# Designing a minibinder for a Bradyrhizobium acetyltransferase

The target is a GNAT-family acetyltransferase from Bradyrhizobium, possibly just one domain of it.

Target sequence: MPGWGRFDDDELIGIIAFHDDWVEQLYVLPGAQGRGVGTELLDVAKGAFERLELWTFQRNSPARRFYEARGFALVEQTDVARNEEREPDARYLWTCKPLDLRPTVV

Starting binder, 63 residues: PGRLGDSASARFLVEGDHVFVDLMVPEDYSEEMVRRAKDAMVEYLRRNFHPKEIDVEVHRVPN

This is the structural model for those sequences.
Amino acid sequence: MPGWGRFDDDELIGIIAFHDDWVEQLYVLPGAQGRGVGTELLDVAKGAFERLELWTFQRNSPARRFYEARGFALVEQTDVARNEEREPDARYLWTCKPLDLRPTVV
Amino acid sequence: PGRLGDSASARFLVEGDHVFVDLMVPEDYSEEMVRRAKDAMVEYLRRNFHPKEIDVEVHRVPN
Repeated sequence: MPGWGRFDDDELIGIIAFHDDWVEQLYVLPGAQGRGVGTELLDVAKGAFERLELWTFQRNSPARRFYEARGFALVEQTDVARNEEREPDARYLWTCKPLDLRPTVV
Repeated sequence: PGRLGDSASARFLVEGDHVFVDLMVPEDYSEEMVRRAKDAMVEYLRRNFHPKEIDVEVHRVPN
């Protein structure tokens, strides 16, 4: 399982870990958020794969906004009945060549 | 801060109970800065993956 760590000088401020084309971990220190660290780490994974998938909790609005702003699309949601001991999840998909859905002139 | 080339970075691979780390540091880091960066990476990996062994290779990279 490969991963990448980002530092500010000698302080570890962010981590990404992925298994195949799945993002397993993406963590950015709260004090380092908003500085492009998460984007930089995500770009490492995007450089390695033609597509990426991940799960995040449906209630985690900051994470969902972050991924959506960076080209991830919601493709699946679980409900409470499937995961009685866990929160509902949302699955996101990114592809290196997203489909162009704008109308084409004939 | 904010550019990868101006700060340390680490690449790691988790294989079973073993973790391999390549730590890239700017060549102008002091030995203490290198040690602190290495320790921070090792501490994170120990907490999150519980490996039996972590091998770290340090690479000084020209700016």

The site comprises the target's strand from Met1 to Phe7, the acidic loop that follows, neighbouring strand residues such as Leu12, Ile15 and Gln25, and part of a helix. Structures and binding effects alike are predicted from computer models, not measured.

Each candidate is compared with the working design, the best so far. Edited positions always belong to the binder.

## Candidate 1: F12I+R36K+A40D

Phe12, in the first strand, hydrogen-bonds through its backbone to target Gly3 and packs against Gly3, Trp4, Ile15 and Ala17. In the helix, Arg36 forms a salt bridge with target Asp10, while Ala40 grazes target Phe7, Asp10 and Leu12. What happens when all three change?

Predicted binding is weaker, and the model cannot place the binder reliably. Losing the aromatic ring or adding an acid near Asp10 could be responsible, but the edits cannot be separated.

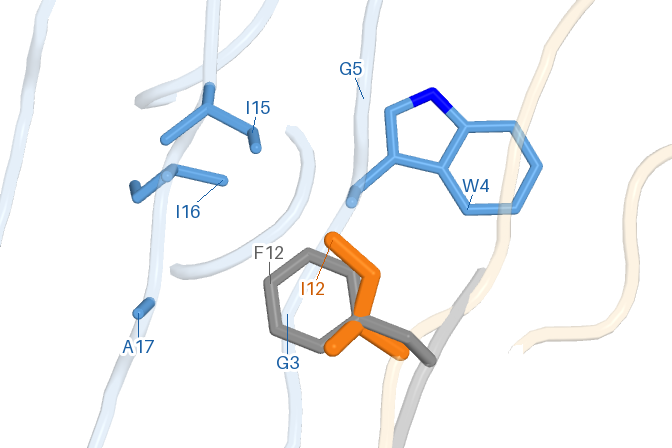
F12I near target Gly3, Trp4, Ile15 and Ala17, with the old side chain gray, the new one orange and target residues blue. Only one of the repeated predictions is pictured each time, with dashes for its possible hydrogen bonds; the text follows the consensus of the predictions, so the two can differ.

## Candidate 2: A8P+Y29M+E43D

Loop residue Ala8 packs on target Phe7 and hydrogen-bonds to it, backbone to backbone. Tyr29, in another loop, touches target Asp9 and hydrogen-bonds to its backbone. Helical Glu43 has no lasting target contact. How does this combination fare?

It is predicted to bind more tightly and becomes the working design. Pro8 keeps both Phe7 interactions and also reaches Asp9, where Met29 packs without the former hydrogen bond. Asp43 stays clear. Proline may steady the loop, though no edit can be credited alone.

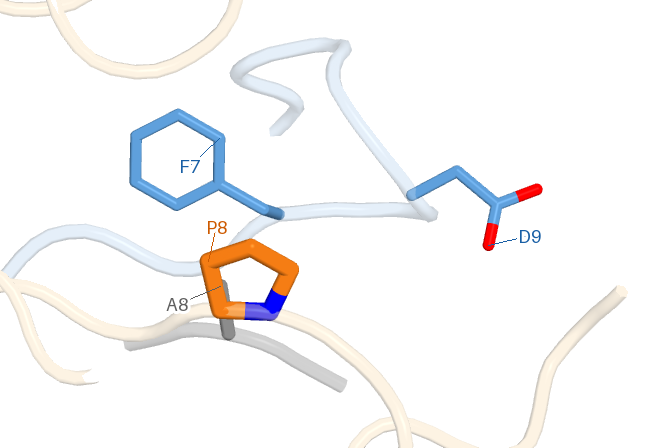
A8P beside target Phe7 and Asp9.

## Candidate 3: F12L

Phe12 pairs with target Gly3 and rests against Trp4 and Ile15. Can leucine do the same job?

The predicted effect is strongly negative, with no dependable binding pose. Leucine is also hydrophobic, so the ring's size and flat shape probably matter. This fits the earlier result with isoleucine.

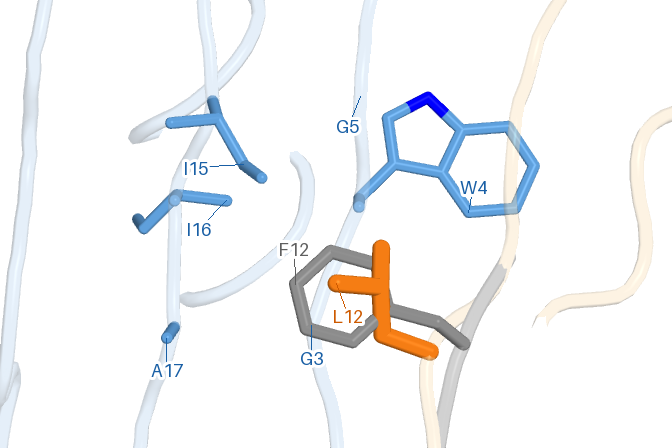
F12L near target Gly3, Trp4 and Ile15.

## Candidate 4: A40W

Helical Ala40 only brushes target Asp10 and Leu12. What does a large aromatic side chain do here?

The modelled interaction gets much weaker. Trp40 packs against target Glu11 and Leu12, while binder Met29 loses target Asp9. The bulky ring may push the helix from its preferred position, despite making new contacts.

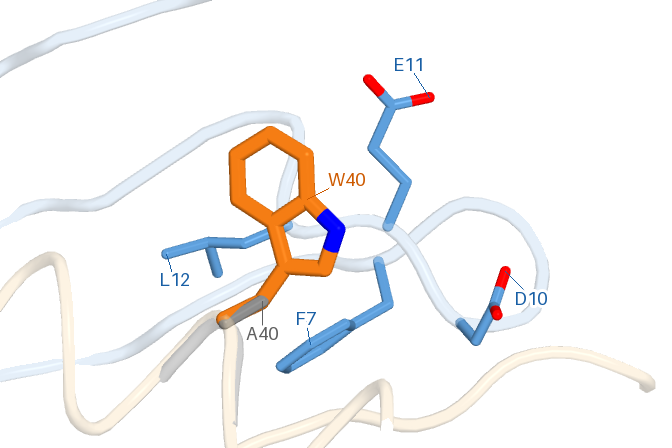
A40W near target Asp10, Glu11 and Leu12.

## Candidate 5: G2K

Gly2, in the opening loop, just skims target Arg35. Does a positive charge make a difference?

Predicted binding is essentially unchanged, and the edit is not kept. Lys2 grazes target Asp8 and Asp9, probably too loosely for the opposite charges to help.

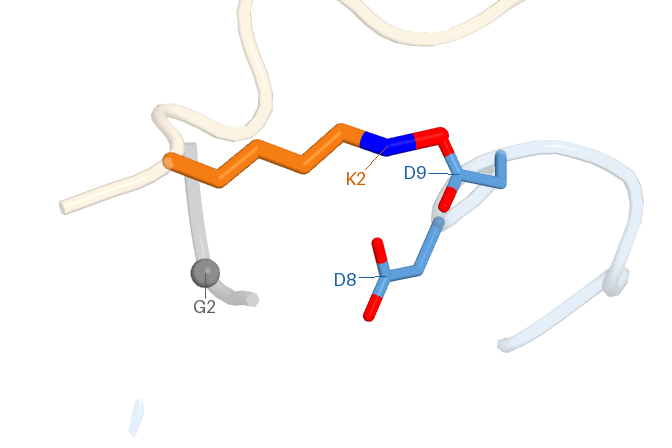
G2K near target Asp8 and Asp9, with the old binder laid onto the new pose.

## Candidate 6: L23R+M29I+R36A

Leu23, in the second strand, packs on target Phe7. Met29 touches target Asp9, and Arg36 bridges to Asp10. How does the interface respond?

This is a far poorer predicted binder, with no trustworthy placement. Arginine puts a charge at a hydrophobic contact and alanine cannot form the salt bridge. Either could contribute, as could the branched Ile29.

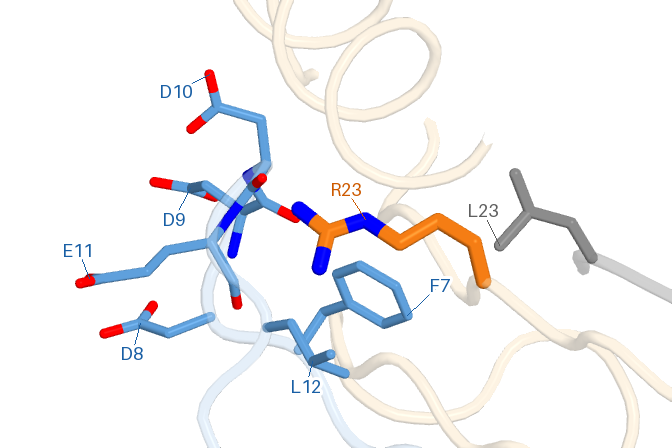
L23R near target Phe7 and Asp8 to Leu12, with the variant laid onto the earlier design's pose.

## Candidate 7: M33R

Helical Met33 lies against target Asp9. What follows from offering that acid an arginine?

The predicted effect is neutral, so Met33 stays. Arg33 forms a salt bridge with Asp9 and binder Tyr44 gains contact with target Tyr27, but binder Met29 loses Asp9. These changes may cancel, and exposed salt bridges often add little.

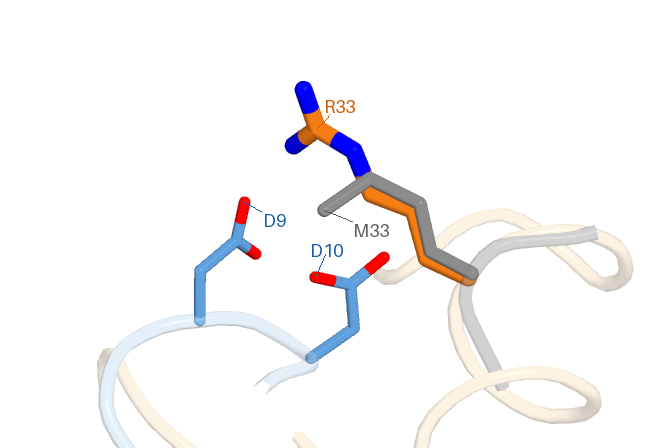
M33R beside target Asp9 and Asp10.

## Candidate 8: V19A

Val19, in the second strand, makes no sustained contact with the target. Does trimming it matter?

Predicted binding is stronger, and this becomes the working design. Ala19 is also out of contact. Binder Phe12 gains packing on target Pro2, while binder Val14 and Met41 lose packing on target Met1 and Leu12, respectively. The binder may settle differently, but these contacts do not clearly explain the gain.

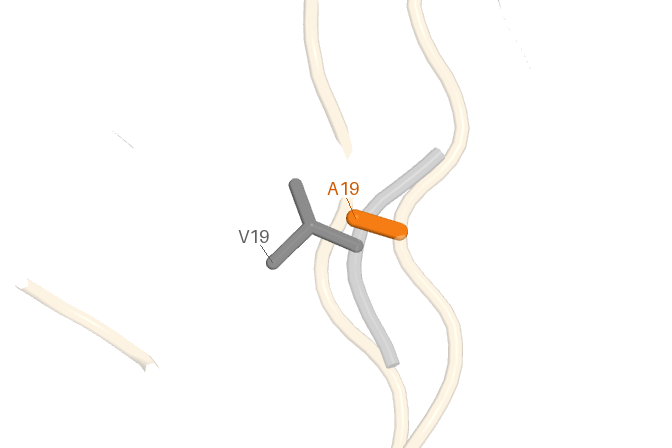
V19A, with no target residue close enough to be drawn.

## Candidate 9: G2K+S7G+F49Y

Gly2 now has no regular target contact. Loop residue Ser7 touches target Asp8 and hydrogen-bonds to the backbone of Asp9, and helical Phe49 packs on target Met1. What is the joint effect?

The modelled interaction gets stronger, and all three edits are carried forward. Lys2 brushes target Trp4, Gly7 brushes Arg6 and Phe7, and Tyr49 retains Met1. Binder Ser9 loses target Trp4, but binder Leu4 gains Trp4, Glu40 and Val44. Glycine's flexibility may let the loop seat Leu4 there. G2K alone was neutral on an earlier design, and neither other edit is isolated.

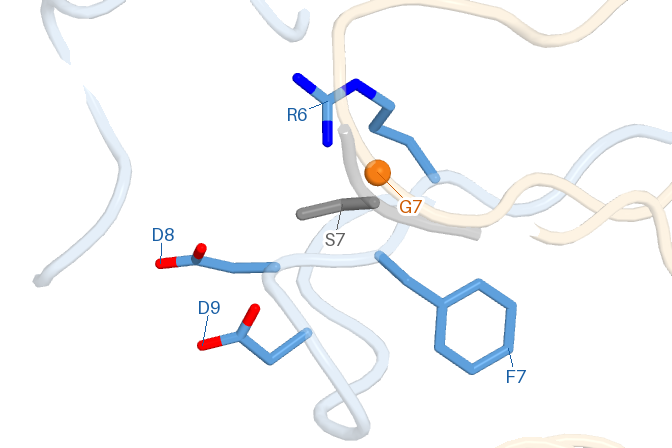
S7G near target Arg6, Phe7, Asp8 and Asp9.

## Candidate 10: A10L

Ala10, in the first strand, shares a backbone hydrogen bond with target Gly5. How does leucine compare?

The candidate is predicted to bind more weakly. Leu10 keeps the bond and packs on target Gly5 and Phe7. However, binder Met24 loses target Trp4, Met41 loses Phe7, and Arg36 loses its salt bridge to Asp10. The extra bulk probably wedges the surfaces apart.

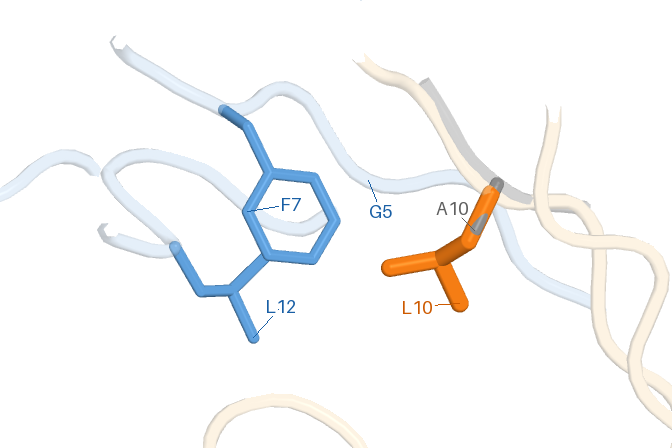
A10L near target Gly5, Phe7 and Leu12.

## Candidate 11: K52T

Lys52 sits in a loop with no persistent target contact. Does its charge count?

Predicted binding stays about level, so the edit is set aside. Thr52 is likewise off the interface, which probably explains the indifference.

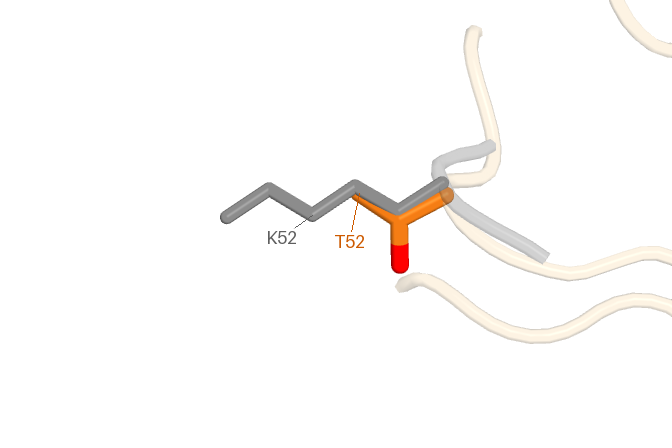
K52T, with no target residue near enough to appear.

## Candidate 12: L23W+M33H+A37W

Strand residue Leu23 and helical Ala37 both pack on target Phe7, while Met33 touches target Asp9 and Asp10. What do three aromatic replacements bring?

Predicted binding is much weaker, and the binder's position becomes uncertain. Two tryptophans could overcrowd the space around Phe7, although His33 may contribute too.

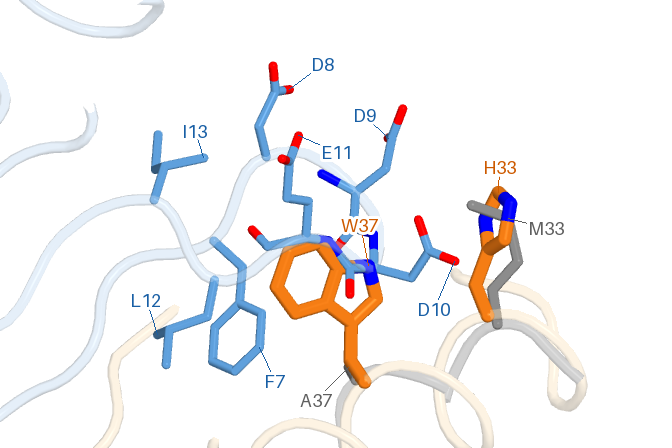
A37W and M33H near target Phe7, Asp9 and Asp10, with the variant laid onto the earlier design's pose.

## Candidate 13: H18R+E31D+I54V

His18 in the second strand, Glu31 in the helix and Ile54 in the third strand all lack steady target contacts. Do these edits register?

The modelled interaction hardly changes, and none is kept. The replacements also stay off the target, and their broadly similar chemistry probably leaves the fold intact.

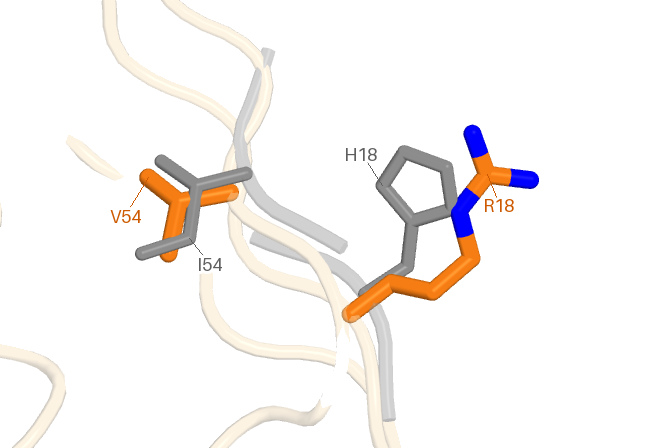
H18R and I54V, with no target residue within drawing range.

## Candidate 14: D6E+A10N+R36L

Loop residue Asp6 grazes target Arg6, Ala10 pairs with target Gly5, and Arg36 bridges to target Asp10. Where does this set lead?

The predicted effect is sharply negative, and no convincing pose emerges. Asn10 may crowd the strand, as leucine seemed to, and Leu36 cannot make the salt bridge. Each edit's share is unknown.

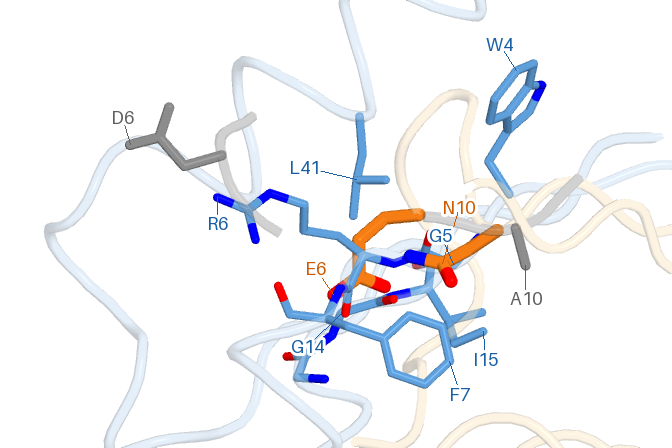
A10N and D6E near target Gly5, Arg6 and Phe7, with the variant laid onto the earlier design's pose.

## Candidate 15: H18R

His18 holds no steady contact from its place in the second strand. What does arginine do on its own?

Predicted binding is about the same, so His18 remains. Arg18 finds no target partner, consistent with candidate 13.

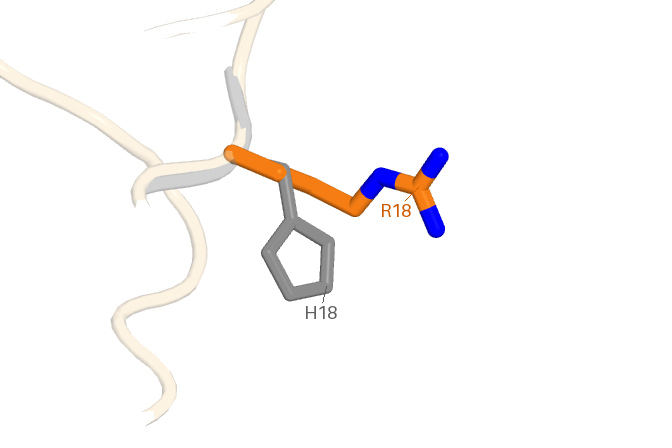
H18R, with no target residue nearby to draw.

## Candidate 16: A37D

Helical Ala37 rests on target Phe7. How does an acid fare here?

This is a poorer predicted binder. Asp37 still packs on Phe7, so lost contact is not the explanation. A negative charge probably sits badly against the ring and near the target's acidic loop.

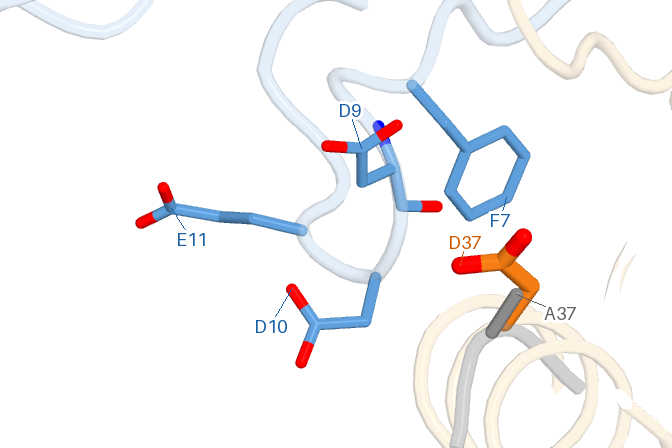
A37D near target Phe7, Asp9, Asp10 and Glu11.

## Candidate 17: A10R+A37L+Y44N

Ala10 pairs with target Gly5, and Ala37 touches target Phe7. Helical Tyr44 packs on target Leu12 and Ile15 and hydrogen-bonds to Gln25. What comes of enlarging both alanines and shrinking the tyrosine?

The modelled interaction gets far weaker, leaving no reliable pose. Crowding at positions 10 and 37 and loss of the tyrosine's reach are all plausible causes.

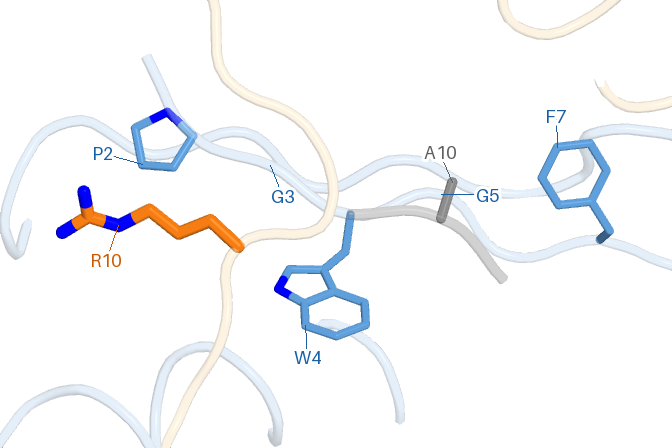
A10R near target Trp4, Gly5 and Phe7, with the variant laid onto the earlier design's pose.

## What the target wants

The best design is candidate 9, carrying G2K+S7G+A8P+V19A+Y29M+E43D+F49Y. It is predicted to bind far more tightly than the starting binder, with a confidently modelled interface.

Final sequence: PKRLGDGPSARFLVEGDHAFVDLMVPEDMSEEMVRRAKDAMVDYLRRNYHPKEIDVEVHRVPN

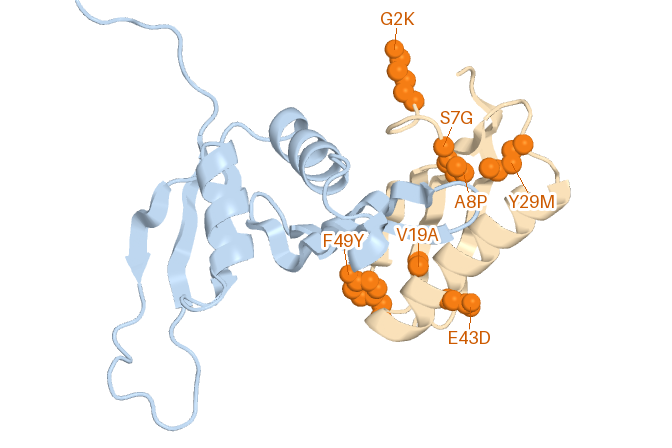
The final complex, with the target pale blue, the binder pale orange and side chains that differ from the start as orange spheres.

The predictions favor a binder that pairs with the target's first strand: Pro8, Ala10, Phe12 and Val14 hydrogen-bond through their backbones to target Phe7, Gly5, Gly3 and Met1. Single edits support an aromatic ring at position 12, small side chains at 10 and 40, and an uncharged one at 37. Alanine is preferred over valine at 19, apparently through an indirect effect.

The favored design also surrounds target Phe7 with Leu23, Ala37 and Met41, and sets Leu4 against target Trp4, Glu40 and Val44. Binder Tyr44 covers target Leu12 and Ile15, and Arg36 bridges to target Asp10. These roles rest on modelled contacts and combined edits, so they are less certain.

The predictions argue against swapping Phe12 for an aliphatic residue, adding bulk at 10 or 40, or placing an acid at 37. Extra positive charge at 2, 18 or 33 brings no clear predicted gain by itself.